# Side-chain replacements in a minibinder against a DUF1327 domain-containing protein

The binder covered a largely nonpolar surface of a DUF1327 domain-containing protein from Enterobacteriaceae, where strands bearing isoleucine, phenylalanine and methionine lay beside an alanine-rich helix.

Target sequence: MYKVKVTYILPEGDLVRVAVCAVKEDGSQIFQMEIQSPYEKGKSLDAYEQAAIEQYISTVSDIAASAQSAPAEPEVAEASAKK

Starting minibinder, 82 residues: NEEEESKQEIFIKQLSKFAKELFKIYRKSKNESMSDKEIVKALLKSKGGKEIVKFLMKFANMSEEQVIDFLEFLLDIIKKKQ

Here is the predicted structure of the unmutated complex.
């Protein structure tokens, strides 16, 4: 049905911007998000890519989880708890 | 807010609202043996579905077909979390 791919990696000062997108089997893009990671000396591009893919999946999974959960959980707490 | 609110975070919050409507239709579909495409179609016929399309086309610059693809993707994630 779909797969999650990195579209681009852009080092920018203290940050590495990684664009991640879910794509269909024919390559058409569904939904792209940009994940920002702190620059780490010695960290490979592959490591940045894998971390960004994991963050993307976590984000869309949180959306799905909120859809299934009872509305007892406050939405504001999510933003604060993130860090 | 100390840092700054991300447009992406606002977008994700609106998607969570729409995902709840999609999940509601999905639960109903279990009793009716609806396909993924049929479930998305049912959502799009609802009042909330028209708002989802309008929001995604405007905010995320998506075509109607891309919106359908996105909703099917979201449904697949929801089913995986089931």
């Amino acid at each position: 049905m779909y797969k999650v791919k990195v579209t681009y990696i852009l080092p920018e000062g203290d940050l590495v911007r990684v664009a991640v997108c879910a794509v269909k089997e024919d390559g058409s893009q569904i939904f792209q998000m940009e994940i920002q990671s702190p620059y780490e000396k010695g960290k490979s591009l592959d490591a940045y890519e894998q971390a960004a893919i994991e963050q993307y999946i976590s984000t869309v999974s949180d959306i799905a989880a909120s859809a299934q959960s009872a509305p007892a959980e406050p939405e504001v707490a999510e933003a604060s708890a993130k860090k | 807010n100390e840092e700054e609110e991300s447009k992406q975070e606002i977008f994700i919050k609106q998607l969570s609202k729409f995902a709840k409507e999609l999940f509601k239709i999905y639960r109903k579909s279990k009793n009716e043996s609806m396909s993924d495409k049929e479930i998305v179609k049912a959502l799009l016929k609802s009042k909330g579905g028209k708002e989802i399309v309008k929001f995604l086309m405007k905010f995320a610059n998506m075509s109607e077909e891309q919106v359908i693809d996105f909703l099917e993707f979201l449904l697949d994630i929801i089913k995986k979390k089931q």

Binder helices 1 and 4 met target strand residues Ile30, Phe31 and Met33, the target helix from Thr59 to Gln68, and target loop residues Tyr2 and Lys24. Each candidate was made from, and compared with, the best design up to that point, called the parent sequence. However plausible, all structures and binding effects described here were computed rather than measured.

## F70I

Binder Phe70, in helix 4, rested against target Ile30 and Phe31. Its replacement by isoleucine was predicted to improve binding greatly and was carried forward. Ile70 kept both partners, while binder Ile12 gained contact with target Phe31 and binder Ile77 with target Ile63. Although some other contacts were lost, the smaller side chain may have let the helices settle better.

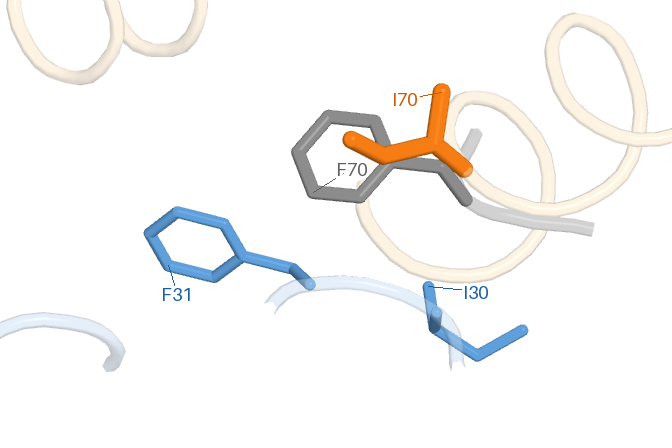
F70I beside target Ile30 and Phe31, with the old side chain gray, the new one orange and target residues blue. Dashes in these pictures mark polar contacts in a single prediction; some don't hold up in repeat predictions, and the text doesn't count them.

## Q8K + I78F

Binder Gln8 touched target Met33 and hydrogen-bonded to the backbone of target Glu34; binder Ile78 met target Ala67 and bonded through its backbone to target Gln68. The candidate ranked far lower. No reliable complex was obtained, and the effects of the two replacements could not be separated.

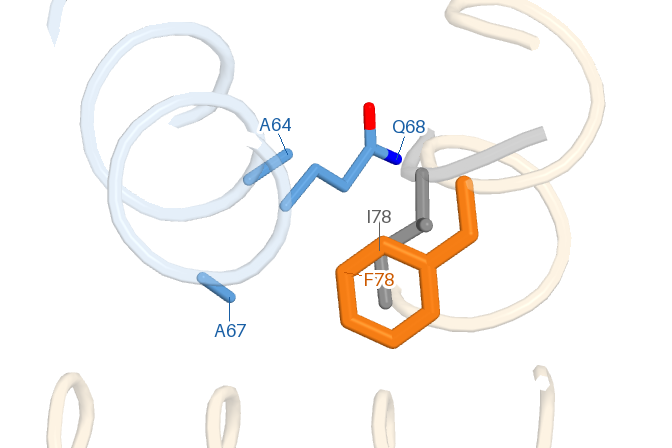
I78F with target Ala64, Ala67 and Gln68.

## I70W + L74V

In binder helix 4, Ile70 lay against target Ile30 and Phe31, and Leu74 grazed target Ile63. Replacing both brought a large predicted loss. The binder could not be placed with confidence; tryptophan may have been too bulky where isoleucine had outperformed phenylalanine, but the valine could also have contributed.

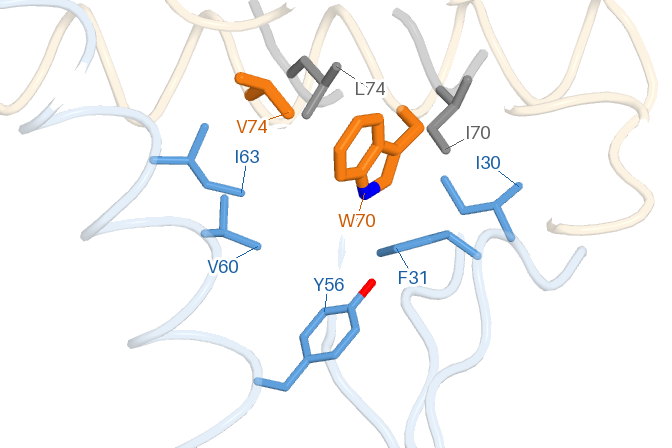
I70W + L74V with target Ile30, Phe31, Tyr56, Val60 and Ile63.

## E72Q + F73W

Binder Glu72 only brushed target Tyr2, whereas its neighbour Phe73 sat among target Tyr2, Ala22, Ile30 and Val60. The pair was predicted to be advantageous and entered the parent sequence. Trp73 kept those partners and added target Phe31, and binder Asp76 gained a hydrogen bond to target Tyr2. With Gln72 still peripheral, fuller packing by the indole seemed the likelier cause, though it was not isolated.

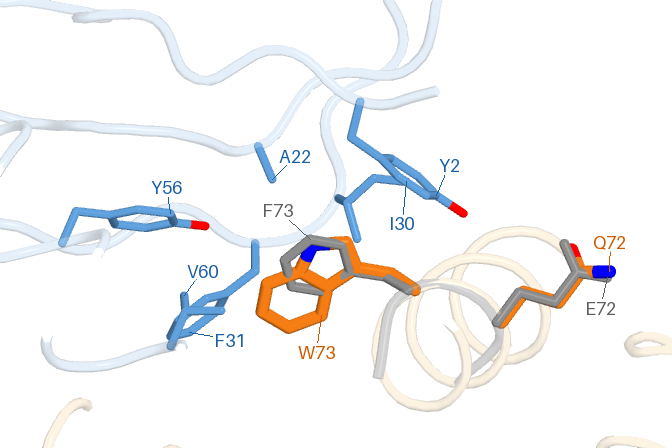
E72Q + F73W with target Tyr2, Ala22, Ile30, Phe31 and Val60.

## S16H + K20P

On binder helix 1, Ser16 scarcely reached target Ile63, and Lys20 lay along target Ser66 and Ala67. These replacements were predicted to impair binding severely. His16 met target Asp62 and Ile63 and hydrogen-bonded to target Ser66, while Pro20 kept only target Ala67. Proline lacks the amide hydrogen a helix needs, so backbone strain may have outweighed the added contacts.

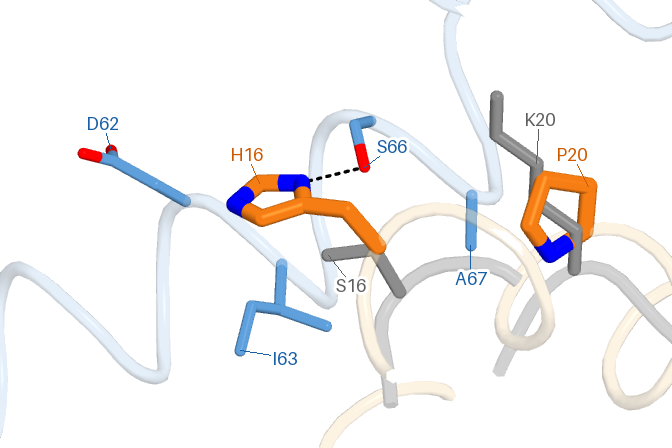
S16H + K20P with target Asp62, Ile63, Ser66 and Ala67.

## S16K

Binder Ser16, in marginal contact with target Ile63, was next replaced alone. Lysine gave a predicted gain and was retained. It lay against target Ile63 and Ser66, its long aliphatic stem probably covering surface beyond the reach of serine. The backbone hydrogen bond from binder Ile78 to target Gln68 disappeared.

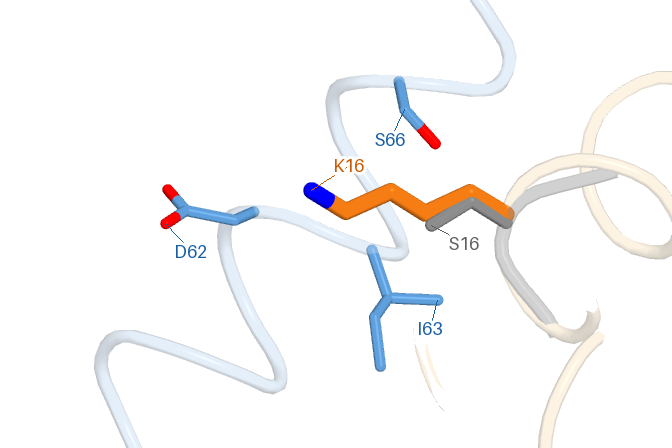
S16K with target Asp62, Ile63 and Ser66.

## K17L + W73L

Binder Lys17 had no persistent target partner, while Trp73 bridged target Tyr2, Ala22, Ile30, Phe31 and Val60. The combination was predicted to be highly damaging. Leu73 held only target Tyr2 and Val60, suggesting that leucine was too small to reach the strands, although K17L might have played a part.

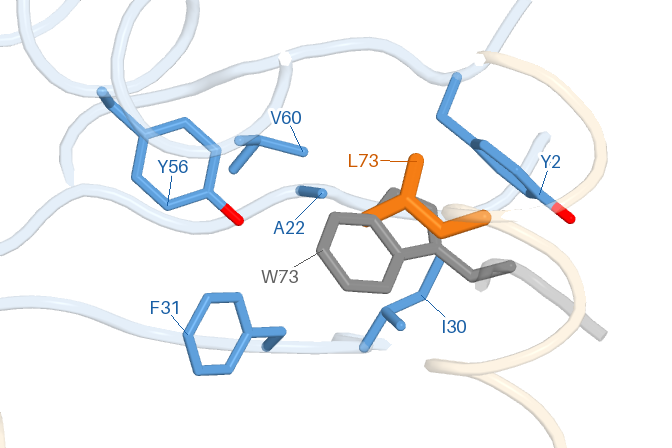
W73L with target Tyr2, Ala22, Ile30, Phe31 and Val60.

## A19M + K81V

Binder Ala19 lightly touched target Ile63 and Ala67; binder Lys81 contacted target Ser61 and Ala64, hydrogen-bonding to the serine. This candidate ranked far below the parent sequence and yielded no dependable binding geometry. Methionine may have crowded the target helix, and a valine side chain could not supply the hydrogen bond.

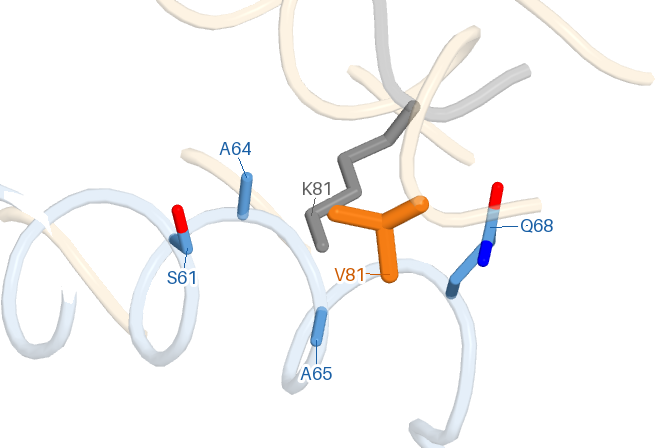
K81V with target Ser61, Ala64, Ala65 and Gln68.

## K20L + I78Y

Binder Lys20 and Ile78 both touched target Ala67, with the lysine also reaching target Ser66. A large predicted loss followed their replacement. The arrangement of the complex was uncertain, leaving no contacts to explain the result.

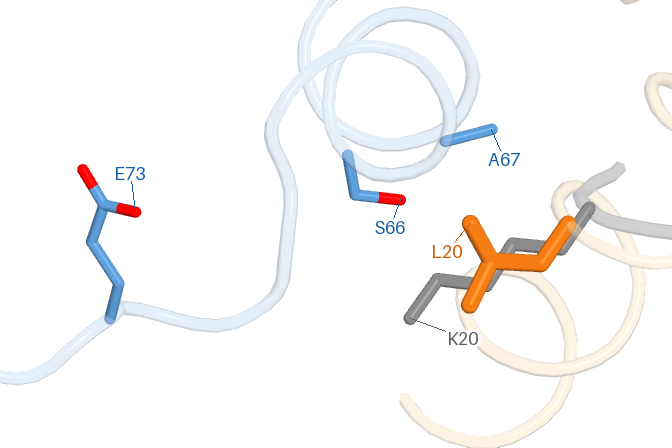
K20L with target Ser66, Ala67 and Glu73.

## K81Q

Near the end of helix 4, binder Lys81 hydrogen-bonded to target Ser61 and leaned on target Ala64. Glutamine was predicted to be tolerated, with no clear advantage, and was not adopted. It bonded to the backbone of target Ser61 and still met target Ala64, so another long polar side chain apparently served the same purpose.

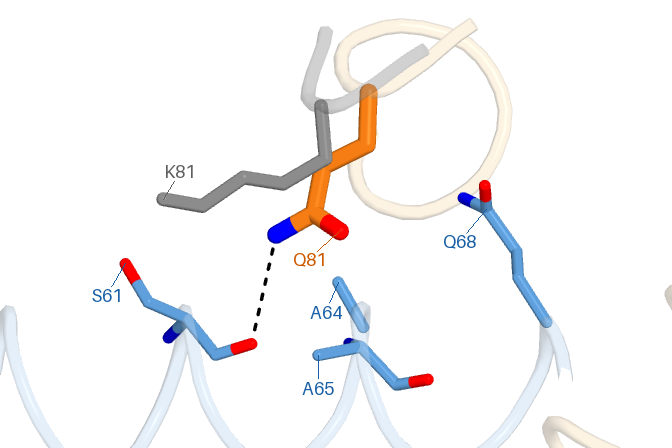
K81Q with target Ser61, Ala64, Ala65 and Gln68.

## L43V

Binder Leu43, in helix 2, made no lasting contact with the target. Valine was predicted to impair binding. It also stayed off the interface, yet binder Ile70 lost target Ile30, and binder Ile77 lost target Ile63 and Ala64. The shorter side chain may have weakened the internal support for helix 4.

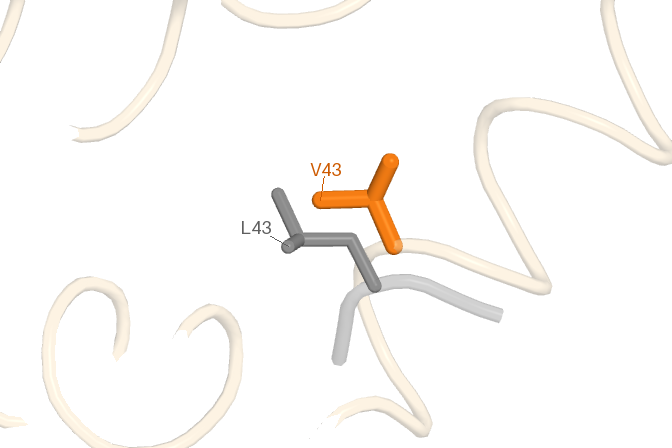
L43V, with no target residue near enough to be drawn.

## W73L + K81M

Binder Trp73 spanned target Tyr2, Val60 and the strands, and binder Lys81 engaged target Ser61 and Ala64. With both replaced, the candidate ranked far lower. Leu73 retained only target Tyr2; Met81 touched target Ser61, Ala64 and Ala65 without a hydrogen bond. Both candidates carrying Leu73 had now fared badly, which implicated loss of the indole without isolating it.

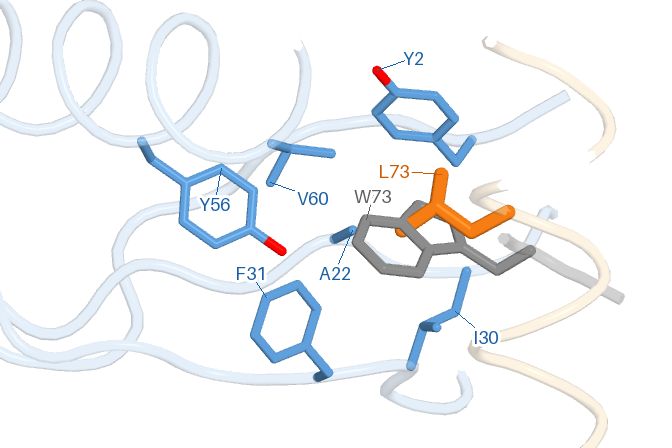
W73L among target Tyr2, Ala22, Ile30, Phe31, Tyr56 and Val60.

## K16E + I70H

Binder Lys16 lay on target Ile63 and Ser66, and binder Ile70 on target Ile30. Predicted binding was greatly impaired by this pair. The contacts gave little explanation: Glu16 kept both partners, and His70 added packing and a hydrogen bond to the backbone at target Phe31, though binder Lys81 lost its bond to target Ser61. Possible costs were repulsion between Glu16 and nearby target Asp62, and burial of a polar imidazole on nonpolar surface.

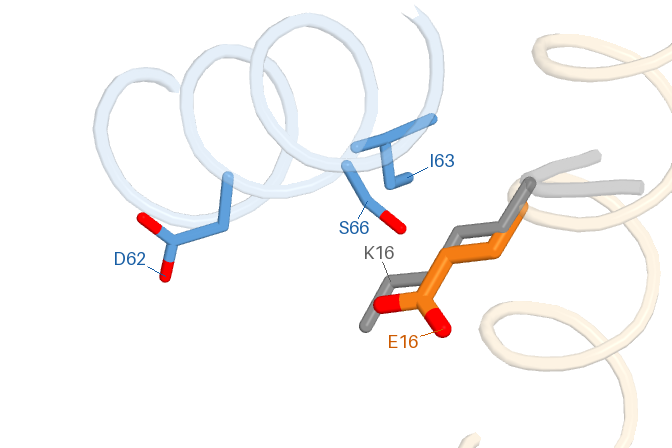
K16E with target Asp62, Ile63 and Ser66.

## E5L + D76A

Binder Glu5, early in helix 1, had no regular target partner; binder Asp76 touched and hydrogen-bonded to target Tyr2. The candidate ranked higher and became the parent sequence. Ala76 still met the tyrosine, and Leu5 skimmed target Glu34 and Gln36. Binder Glu4 gained a salt bridge to target Arg17, although it also approached the like-charged target Glu34. Reduced negative charge or better helix formation might have helped, but neither replacement could be credited alone.

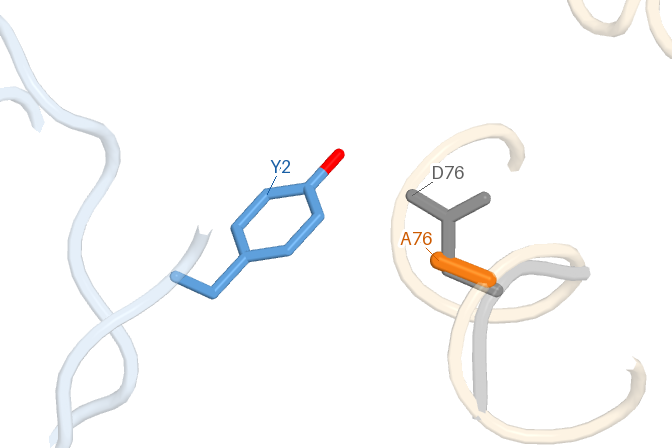
D76A with target Tyr2.

## L56I

Binder Leu56, in helix 3, did not consistently touch the target. Its isomer isoleucine was predicted to be very damaging. Ile56 likewise stayed clear, but contacts shifted elsewhere: binder Ile12, Asp69 and Ala76 lost target Thr59, Ile30 and Tyr2, respectively, while other helix 4 residues gained partners. The β-branched side chain perhaps disturbed packing within the binder.

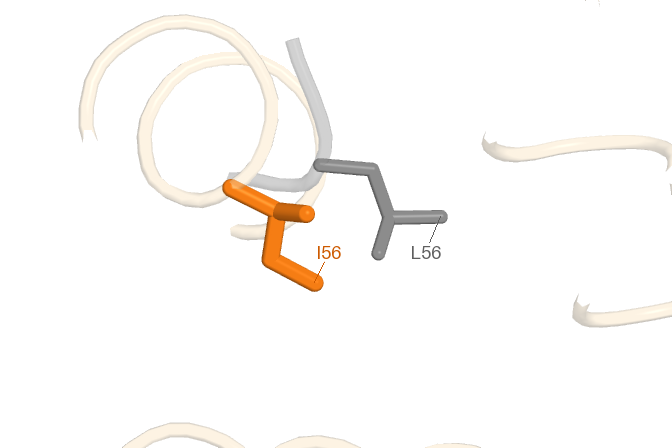
L56I, with no target residue within drawing distance.

## L74V

Binder Leu74 made only glancing contact with target Ile63. Valine alone produced a predicted loss. That contact faded, as did the salt bridge between binder Glu4 and target Arg17, while binder Lys16 gained target Asp62. Being shorter and less suited to a helix, valine may have supported helix 4 less well.

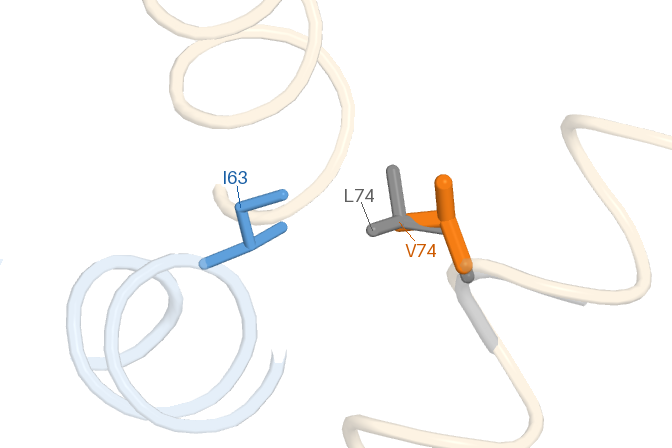
L74V with target Ile63.

## L15R + K81R

Binder Leu15 lay against target Phe31 and Ile63, while binder Lys81 bonded to target Ser61 and touched target Ala64. Arginine at both sites led to a large predicted loss, and no trustworthy complex emerged. A charge on the nonpolar patch at position 15 seemed more suspect than the conservative change at 81, though they were not separated.

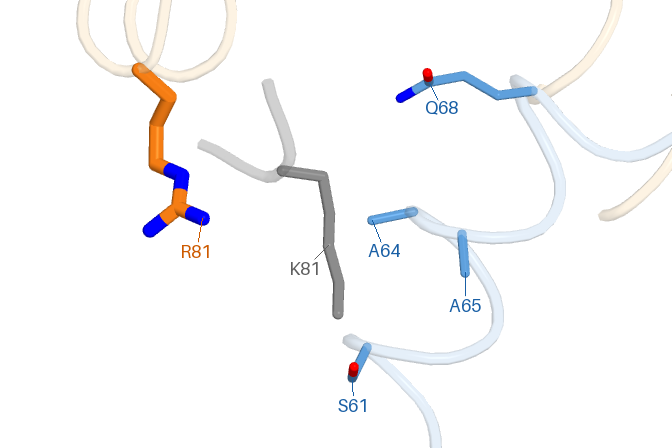
K81R, laid onto the pose of the parent sequence, with target Ser61, Ala64, Ala65 and Gln68.

## K17L + L74V

Binder Lys17 lacked a stable target contact, and binder Leu74 just reached target Ile63. The candidate ranked lower, as L74V alone had. Leu17 found no partner, and Val74 remained marginal. The binder Glu4 salt bridge survived this time, so poorer internal packing by valine fitted both results better than loss of that bridge.

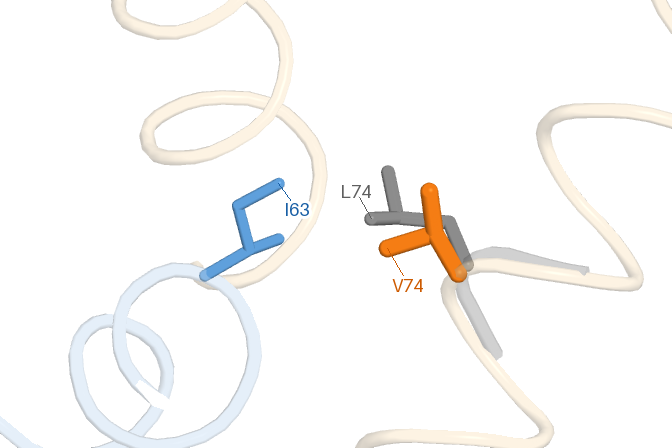
L74V beside target Ile63.

## K81Q

Binder Lys81, still bonded to target Ser61 and touching target Ala64, was replaced by glutamine in the parent sequence now carrying E5L + D76A. Predicted binding was essentially unchanged, and lysine stayed. Gln81 hydrogen-bonded to the backbones of target Ser61 and Ala65 and touched target Ala64 and Ala65, while binder Ile77 lost target Ile63. These changes may have offset one another.

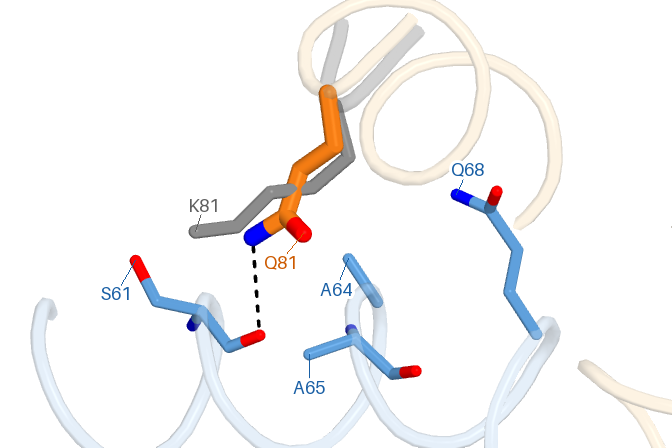
K81Q beside target Ser61, Ala64, Ala65 and Gln68.

## F70I + E72Q + F73W + S16K + E5L + D76A

The best design combined these replacements, ranked far higher than the starting minibinder and had a confidently predicted interface.

Final sequence: NEEELSKQEIFIKQLKKFAKELFKIYRKSKNESMSDKEIVKALLKSKGGKEIVKFLMKFANMSEEQVIDILQWLLAIIKKKQ

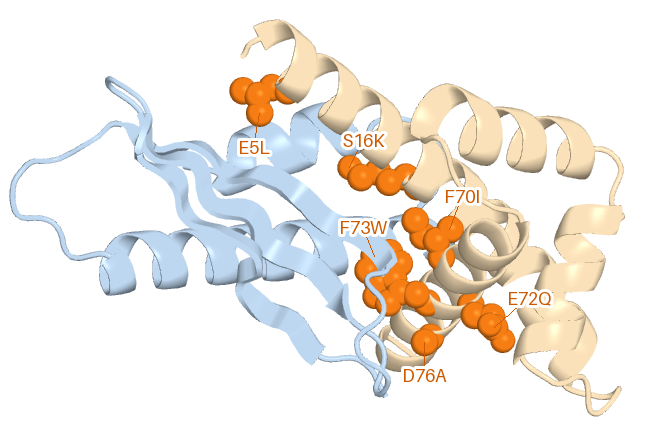
The final complex, with the target pale blue, the binder pale orange and side chains that differ from the start as orange spheres.

The predictions favored a nonpolar face spanning the target's strands and helix. On binder helix 4, this meant a large aromatic at 73, reaching target Tyr2, Ala22, Ile30, Phe31 and Val60, and a compact aliphatic at 70 against target Ile30, with binder Ile77 and Ile78 along the target helix. On binder helix 1, Phe11, Ile12 and Leu15 gathered around target Phe31, and Ala19, Lys20 and Phe23 around target Ala67.

At the margins, the predictions favored lysine at binder position 16 and accepted either lysine or glutamine at 81, each hydrogen-bonding to target Ser61. Binder Glu4 and Asp69 formed modelled salt bridges with target Arg17 and Lys24, respectively, and binder Gln8 bonded to the backbone of target Glu34. Leucine was preferred over the β-branched alternatives tried at binder positions 43, 56 and 74, despite little or no target contact.

On evidence from paired replacements only, the predictions disfavored leucine at binder position 73, tryptophan or histidine at 70, arginine at 15, glutamate at 16, methionine at 19, proline at 20 and aromatics at 78. Added hydrogen bonds did not reliably bring a predicted gain; a close nonpolar fit on well-supported helices appeared to matter more.